# Mutating a minibinder against a bacterial EndoU nuclease domain

The starting design was a 91-residue minibinder, modelled with one strand paired to the target's N-terminal strand and a hairpin lying across a neighbouring surface. Its target was an EndoU nuclease domain-containing protein from Pseudomonadota.

Target: MNLSGGFNPYGYVHDPVNWIDPFGLAGCDPQINAEHVFHGEINRRGRAVGFHHEASIGHQGKARITEITNPPNAHGVYQGKVEVLDARTNQWVAKGPDSTFFPQSWNRQQVMSEIRGAYKNGTVQPNGKWSGTSPSGVKIEGWLDSSGNINTAFPKYID

Starting binder: GYYEEDDKKLYIADIVYLNKNGEIIEAWKYSDTKKDAKKFADKVIKKLNLTEETAVYLVSEAYEDSNGDIFEPSRKEFDKKVEKFLKKINQ

Predicted structure:
């Protein structure tokens, strides 16, 4: 497998790990990286990642499906090939693996609540891998960030 | 029952260095084996004539999930090494 290697011509980028809770809600549900889930990202290694829910055309993000590869299952979860626009180069970057998408019938509020529900009743491995089953019965997994917040989340296509 | 895809274990060689133009550059490569990751790091260091004064690096484990996200458990450790390096070269 040819996993990309490379040089970052734009210099080293240190991701921020802290953010402020101005209302004193520490101990509430973890934050969720909505950019990852709804818009996709170009990570610090230049890889296209994320994009797990389709909104109406023109609403959000710089990601697109280029091909549906697996149709909606019984829960409405489906899979497709994805490209994410890299704003630094103004080029579309193909995501290596397919993305698995939350049901299109879910609005963003439901996507967020289903992720939180899966996390709350799920498990976290020592390496920060989390998984759980949402209130609608969709298996969800992802990674935590260094602050214990949900950095990634995607639904499983196969039960 | 539910099935989870196994995460793929990889190794990352991650190098941050000061180039001849005074710019801070990051070079990296994922490899299937630790040996290949180390080989990449050694090759970059030798080719660019890097030293402890001009570079910092780490070879460590990484995990790729079925949707292409890669988790690097040593990222925090590496970021600390880079912070120390940047302070040192700015003196």
């Amino acid at each position: 497998m040819n996993l990309s290697g490379g040089f970052n011509p734009y210099g080293y980028v240190h991701d921020p790990v802290n953010w402020i809770d101005p209302f004193g809600l520490a101990g509430c549900d973890p934050q969720i990286n909505a950019e990852h889930v709804f818009h996709g990202e170009i990570n610090r290694r230049g890889r296209a990642v994320g994009f797990h829910h389709e909104a109406s055309i023109g609403h959000q993000g710089k990601a697109r499906i280029t091909e549906i590869t697996n149709p909606p299952n019984a829960h409405g979860v489906y899979q497709g090939k994805v490209e994410v626009l890299d704003a630094r180069t103004n080029q579309w970057v193909a995501k290596g693996p397919d993305s698995t998408f939350f049901p299109q019938s879910w609005n963003r509020q439901q996507v967020m609540s289903e992720i939180r529900g899966a996390y709350k009743n799920g498990t976290v491995q020592p390496n920060g891998k989390w998984s759980g089953t949402s209130p609608s019965g969709v298996k969800i997994e992802g990674w935590l960030d260094s602050s214990g917040n949900i950095n990634t989340a995607f639904p499983k296509y196969i039960d | 029952g539910y099935y989870e895809e196994d995460d793929k274990k990889l190794y990352i060689a991650d190098i941050v260095y000061l180039n001849k133009n005074g710019e801070i550059i990051e070079a990296w490569k994922y490899s299937d084996t630790k040996k290949d990751a180390k080989k990449f790091a050694d090759k970059v260091i030798k080719k660019l004539n890097l030293t402890e004064e001009t570079a910092v690096y780490l070879v460590s484990e990484a995990y790729e999930d079925s949707n292409g996200d890669i988790f690097e458990p040593s990222r925090k450790e590496f970021d600390k090494k880079v912070e120390k390096f940047l302070k040192k070269i700015n003196q």

No affinity was measured here; every structure and outcome is a prediction. Each mutant was made from the best design so far, the incumbent, and replaced it only if it ranked higher.

## Around the strand pairing and the hairpin

Applied to the starting design, Asp7Phe was predicted to disfavor binding. In a binder loop, Asp7 had formed a salt bridge with target Lys129 and rested against Trp143, although it lay near the like-charged Glu141. Phenylalanine only grazed target Gln125 and Asn127. Binder Asp65 took over the bridge, but apparently could not make up the loss.

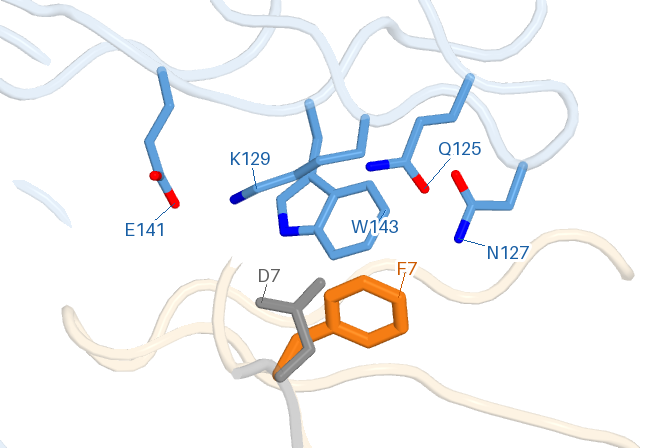
Asp7Phe, with the old side chain gray, the new one orange, and target residues including Lys129, Glu141 and Trp143 blue. These views use one predicted model apiece and draw its polar contacts as dashes; the description keeps to bonds found in a majority of the models.

When Glu5Asp/Val82Ala was introduced, predicted binding held steady. Shortening these side chains removed a faint loop contact with target Lys156 and the packing of helical Val82 against target Tyr12. Neither seemed essential, and the starting design remained the incumbent.

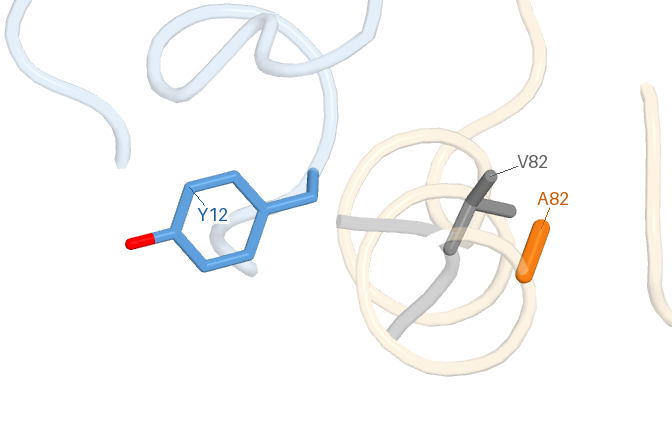
Val82Ala beside target Tyr12.

For the binder carrying Asn67Gln, modelled association was favored over the incumbent, and the mutation was kept. At the hairpin tip, glutamine preserved the hydrogen bonds to target Thr100 and the packing against His52 and Phe154, while giving up Lys95 and Ser99. Its extra methylene may have let the amide reach Thr100 more comfortably, though the contacts alone did not explain the gain.

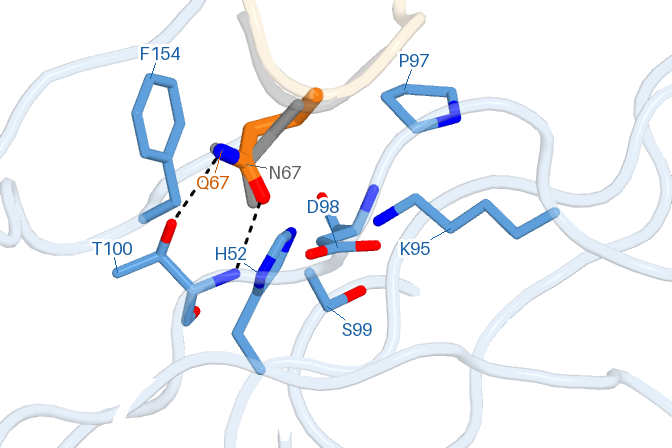
Asn67Gln among target residues including His52, Lys95, Thr100 and Phe154.

What Ile70Asp did to predicted binding was reduce it. On the hairpin's returning strand, Ile70 had brushed target Arg47. Aspartate instead formed a salt bridge with target Arg45, which lost its bridges to binder Asp14 and Glu26 and its hydrogen bond to binder Tyr30. The new charge probably competed for an arginine that was already well paired.

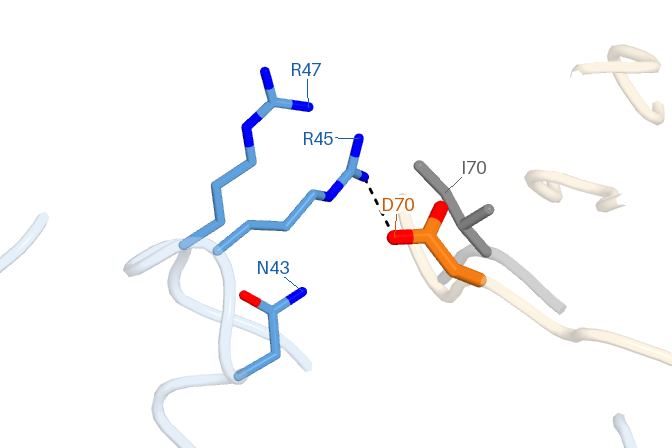
Ile70Asp with target Asn43, Arg45 and Arg47.

Applied to the incumbent, Phe71Thr favored computed binding and was carried forward. Phenylalanine had lain against target Asn127 and Trp143. Threonine kept the Trp143 contact, while binder Tyr63 reached Asn127 and the backbone of binder Asp69 gained a hydrogen bond to Trp143. A small, β-branched residue suits a strand and may have let the hairpin settle closer.

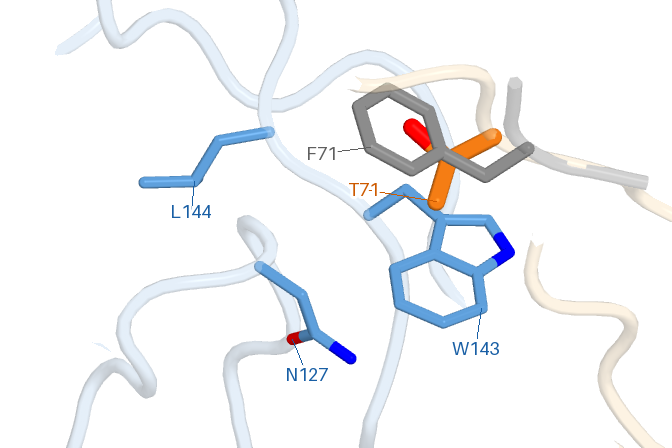
Phe71Thr with target Asn127, Trp143 and Leu144.

## Near the target's arginines

With Gly1Thr/Arg75Leu introduced, the prediction was steady binding, so neither was kept. The binder's first residue lost a glancing contact with target Asn70. Helical Arg75 had sat near the like charges of target Arg44 and Arg45, whereas leucine packed against Arg44. Removing an apparent repulsion brought no net benefit in this pair.

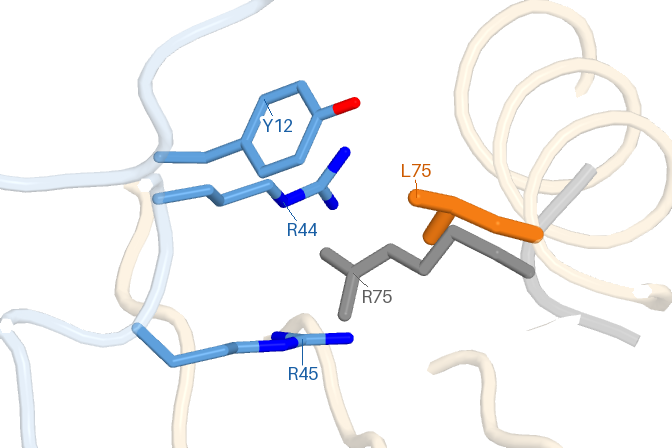
Arg75Leu with target Tyr12, Arg44 and Arg45.

For the binder carrying Ile12Leu, predicted association was on par with the incumbent. Both isomers only skimmed target Arg45 from the binder's first strand, so moving the branch presumably mattered little.

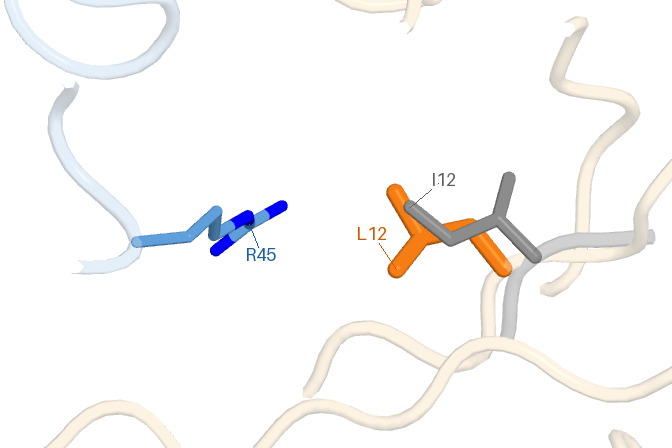
Ile12Leu beside target Arg45.

## The N-terminal loop and the hairpin tip

The Glu4Ile/Ile24Arg mutant did essentially nothing to computed binding. Binder Glu4 had hydrogen-bonded to target Thr100 and the backbone of Tyr157 and Ile158. Isoleucine made no lasting contact, nor did either residue at strand position 24. The pose shifted without evident cost, suggesting that the glutamate's bonds were dispensable.

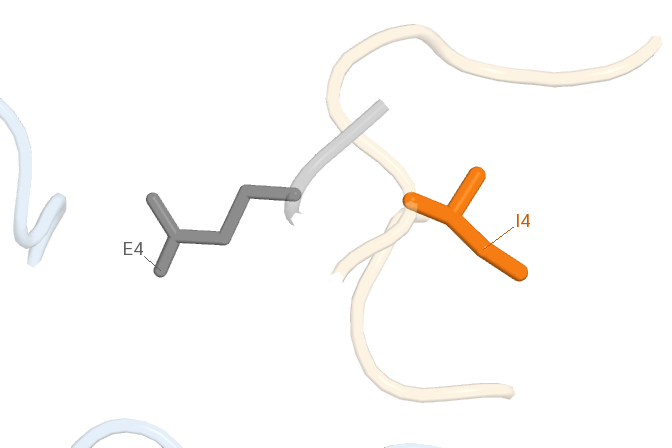
Glu4Ile, with the old binder laid onto the new pose and no target residue close enough to draw.

Applied to the incumbent, Gln67Asp was predicted to disfavor binding. Aspartate formed a salt bridge with target Lys95 and a hydrogen bond with His52, but the Thr100 bonds disappeared and the pose moved. Unlike an amide, a carboxylate cannot donate a hydrogen bond, which may explain why it suited this site less.

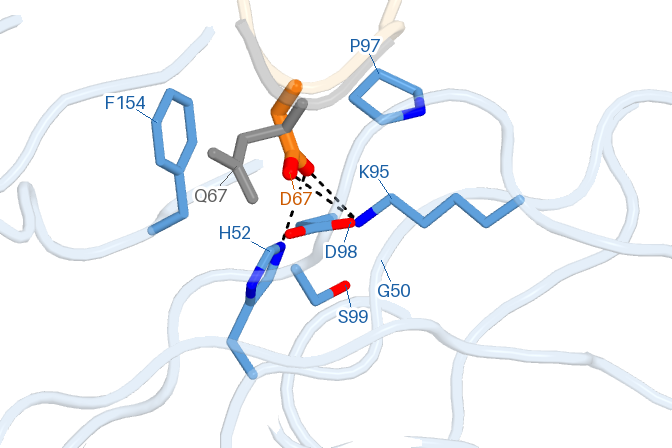
Gln67Asp among target residues including His52, Lys95 and Phe154.

Introducing Glu4Gly/Asp32Lys gave tighter predicted binding and a new incumbent. Gly4 traded the glutamate's contacts for a backbone hydrogen bond to target Glu141, and binder Tyr3 settled against target Ser131 and Gly132. In another loop, Lys32 leaned on target Leu3, where aspartate had made no stable contact. Glycine's flexibility, lysine's reach or both could have been responsible.

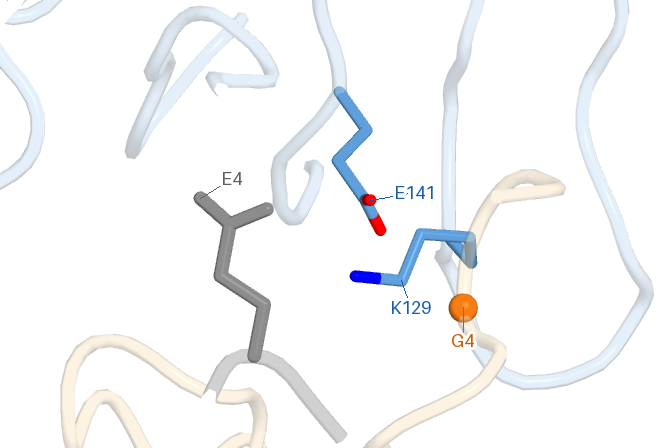
Glu4Gly with target Lys129 and Glu141, the old binder laid onto the new pose.

## The hairpin's flanks and the paired strand

For the binder carrying Glu64His, modelled association was strongly disfavored relative to the incumbent. On the hairpin's outgoing strand, Glu64 had touched target Met1 and formed a salt bridge with Arg47. Losing that charge pair was a plausible cause, but the mutant could not be placed reliably, so histidine's contacts remained unknown.

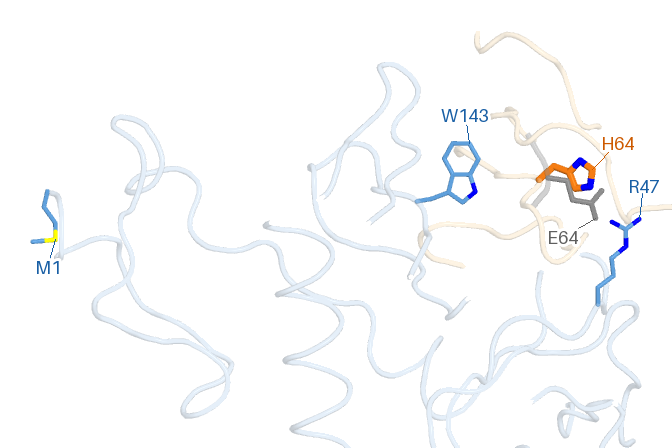
Glu64His with target Met1, Arg47 and Trp143.

What Pro73Gly did was reduce predicted binding. In the loop after the hairpin, proline had rested against target Asn127, a contact glycine lacked. Exchanging the most constrained residue for the most flexible may also have made the loop costlier to hold in place.

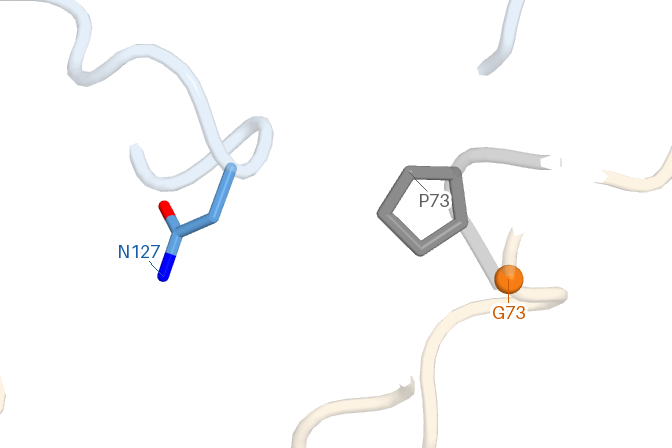
Pro73Gly beside target Asn127.

Applied to the incumbent, Trp28Ser/Asp69Asn heavily disfavored computed binding. On the paired strand, Trp28 had covered target Gly5, Gly6 and Arg45 and shared a backbone hydrogen bond with Gly6. Serine offered only a hydrogen bond to Arg45. Asn69 retained aspartate's contacts with target His36, Trp143 and Thr152. Losing the ring over the flat glycine surface was therefore the likelier cause, although neither mutation was tested alone.

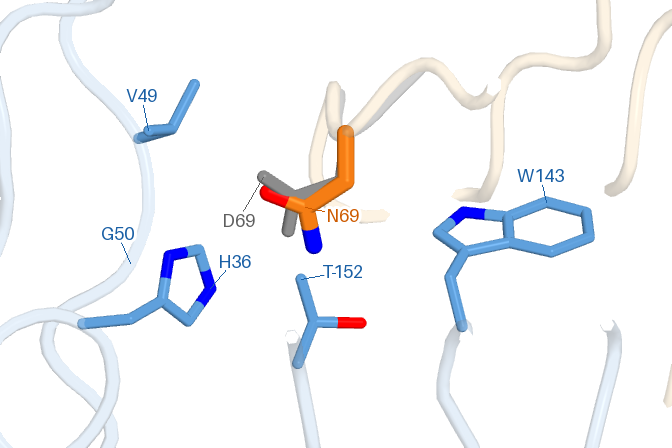
Asp69Asn among target residues including His36, Trp143 and Thr152.

When Thr71Phe was introduced, predicted binding loosened. The restored ring touched target Asn127 as well as Trp143, while binder Tyr3 lost its packing against target Glu141. This agreed with the earlier comparison at position 71: the residue touching more of the target was not the one preferred.

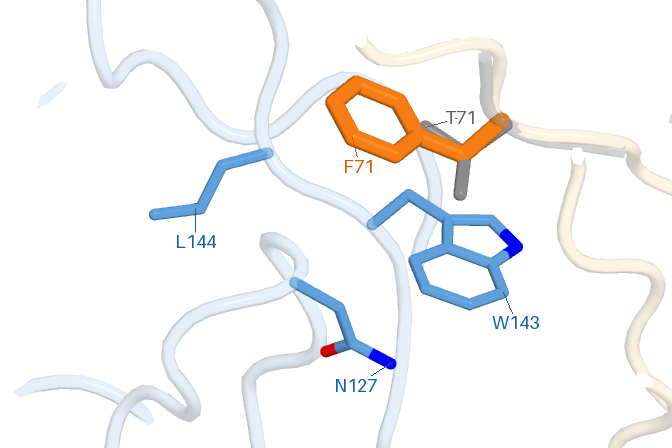
Thr71Phe with target Asn127, Trp143 and Leu144.

## The target's N-terminal segment

For the binder carrying Val16Tyr/Val82Gln, expected association matched the incumbent's. The valines, one on a strand and one on a helix, had both contacted target Tyr12, and neither replacement held on to it. This packing again appeared to contribute little.

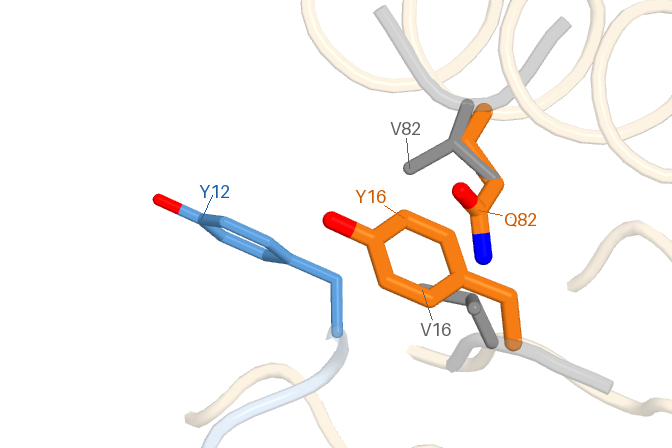
Val16Tyr/Val82Gln around target Tyr12.

Ser31Phe did essentially nothing to predicted binding and was not kept. At the end of the paired strand, serine had made no lasting contact, and phenylalanine only grazed target Leu3, probably burying too little surface to matter.

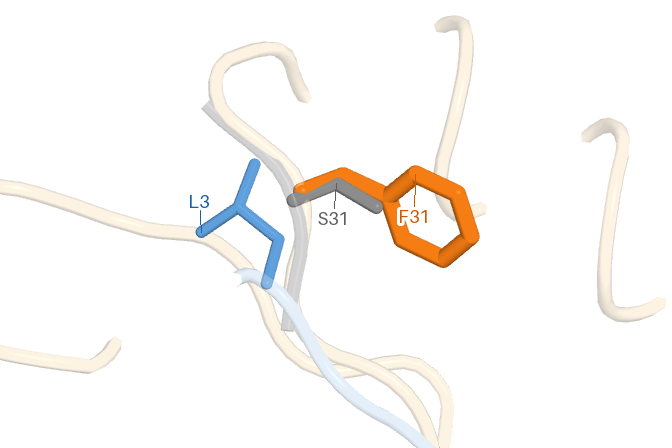
Ser31Phe beside target Leu3.

## The site around target His52

Applied to the incumbent, which now carried Gly4 and Lys32, Gln67Asp again disfavored modelled binding. Aspartate once more exchanged the hydrogen bonds to target Thr100 for bonds to His52 and Lys95, and binder Tyr3 and Gly4 lost their hold on target Glu141. The same outcome in two backgrounds strengthened the case for a neutral amide here.

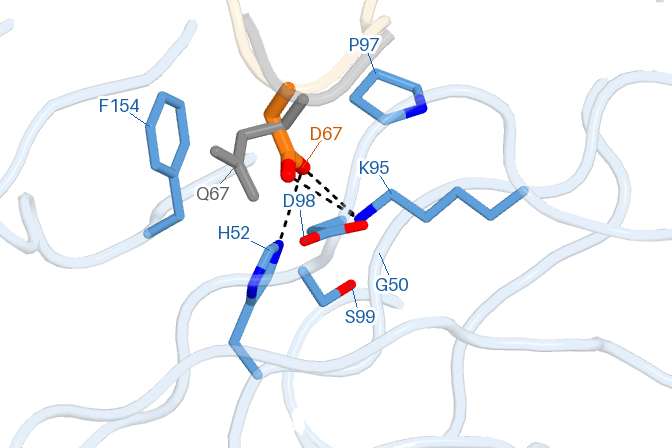
Gln67Asp with nearby target residues including His52, Lys95 and Phe154.

## The whole interface

The best design carried Glu4Gly/Asp32Lys/Asn67Gln/Phe71Thr. Its predicted binding ranked far above the starting design's, and its interface was modelled with confidence.

Final binder: GYYGEDDKKLYIADIVYLNKNGEIIEAWKYSKTKKDAKKFADKVIKKLNLTEETAVYLVSEAYEDSQGDITEPSRKEFDKKVEKFLKKINQ

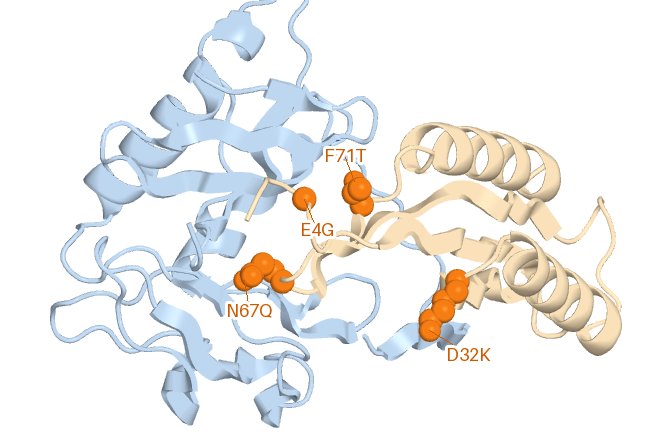
The final complex, with the target pale blue, the binder pale orange and side chains that differ from the start as orange spheres.

The predictions favored a binder anchored by both its paired strand and its hairpin. On the strand, that meant backbone bonds to the target's N-terminal segment and, probably, a broad aromatic at position 28 over target Gly5 and Gly6. Around the hairpin, they favored glutamate at 64 facing target Arg47, glutamine at 67 bonding to target Thr100, threonine at 71 against target Trp143, and proline at 73. Elsewhere, they preferred aspartate at 7 near target Lys129, and glycine at 4 together with lysine at 32.

They disfavored phenylalanine at binder positions 7 and 71, and aspartate at 67 or 70, where a new salt bridge came at the expense of existing bonds. The mutations tried near target Tyr12, and at binder positions 12 and 31, left predicted binding about the same.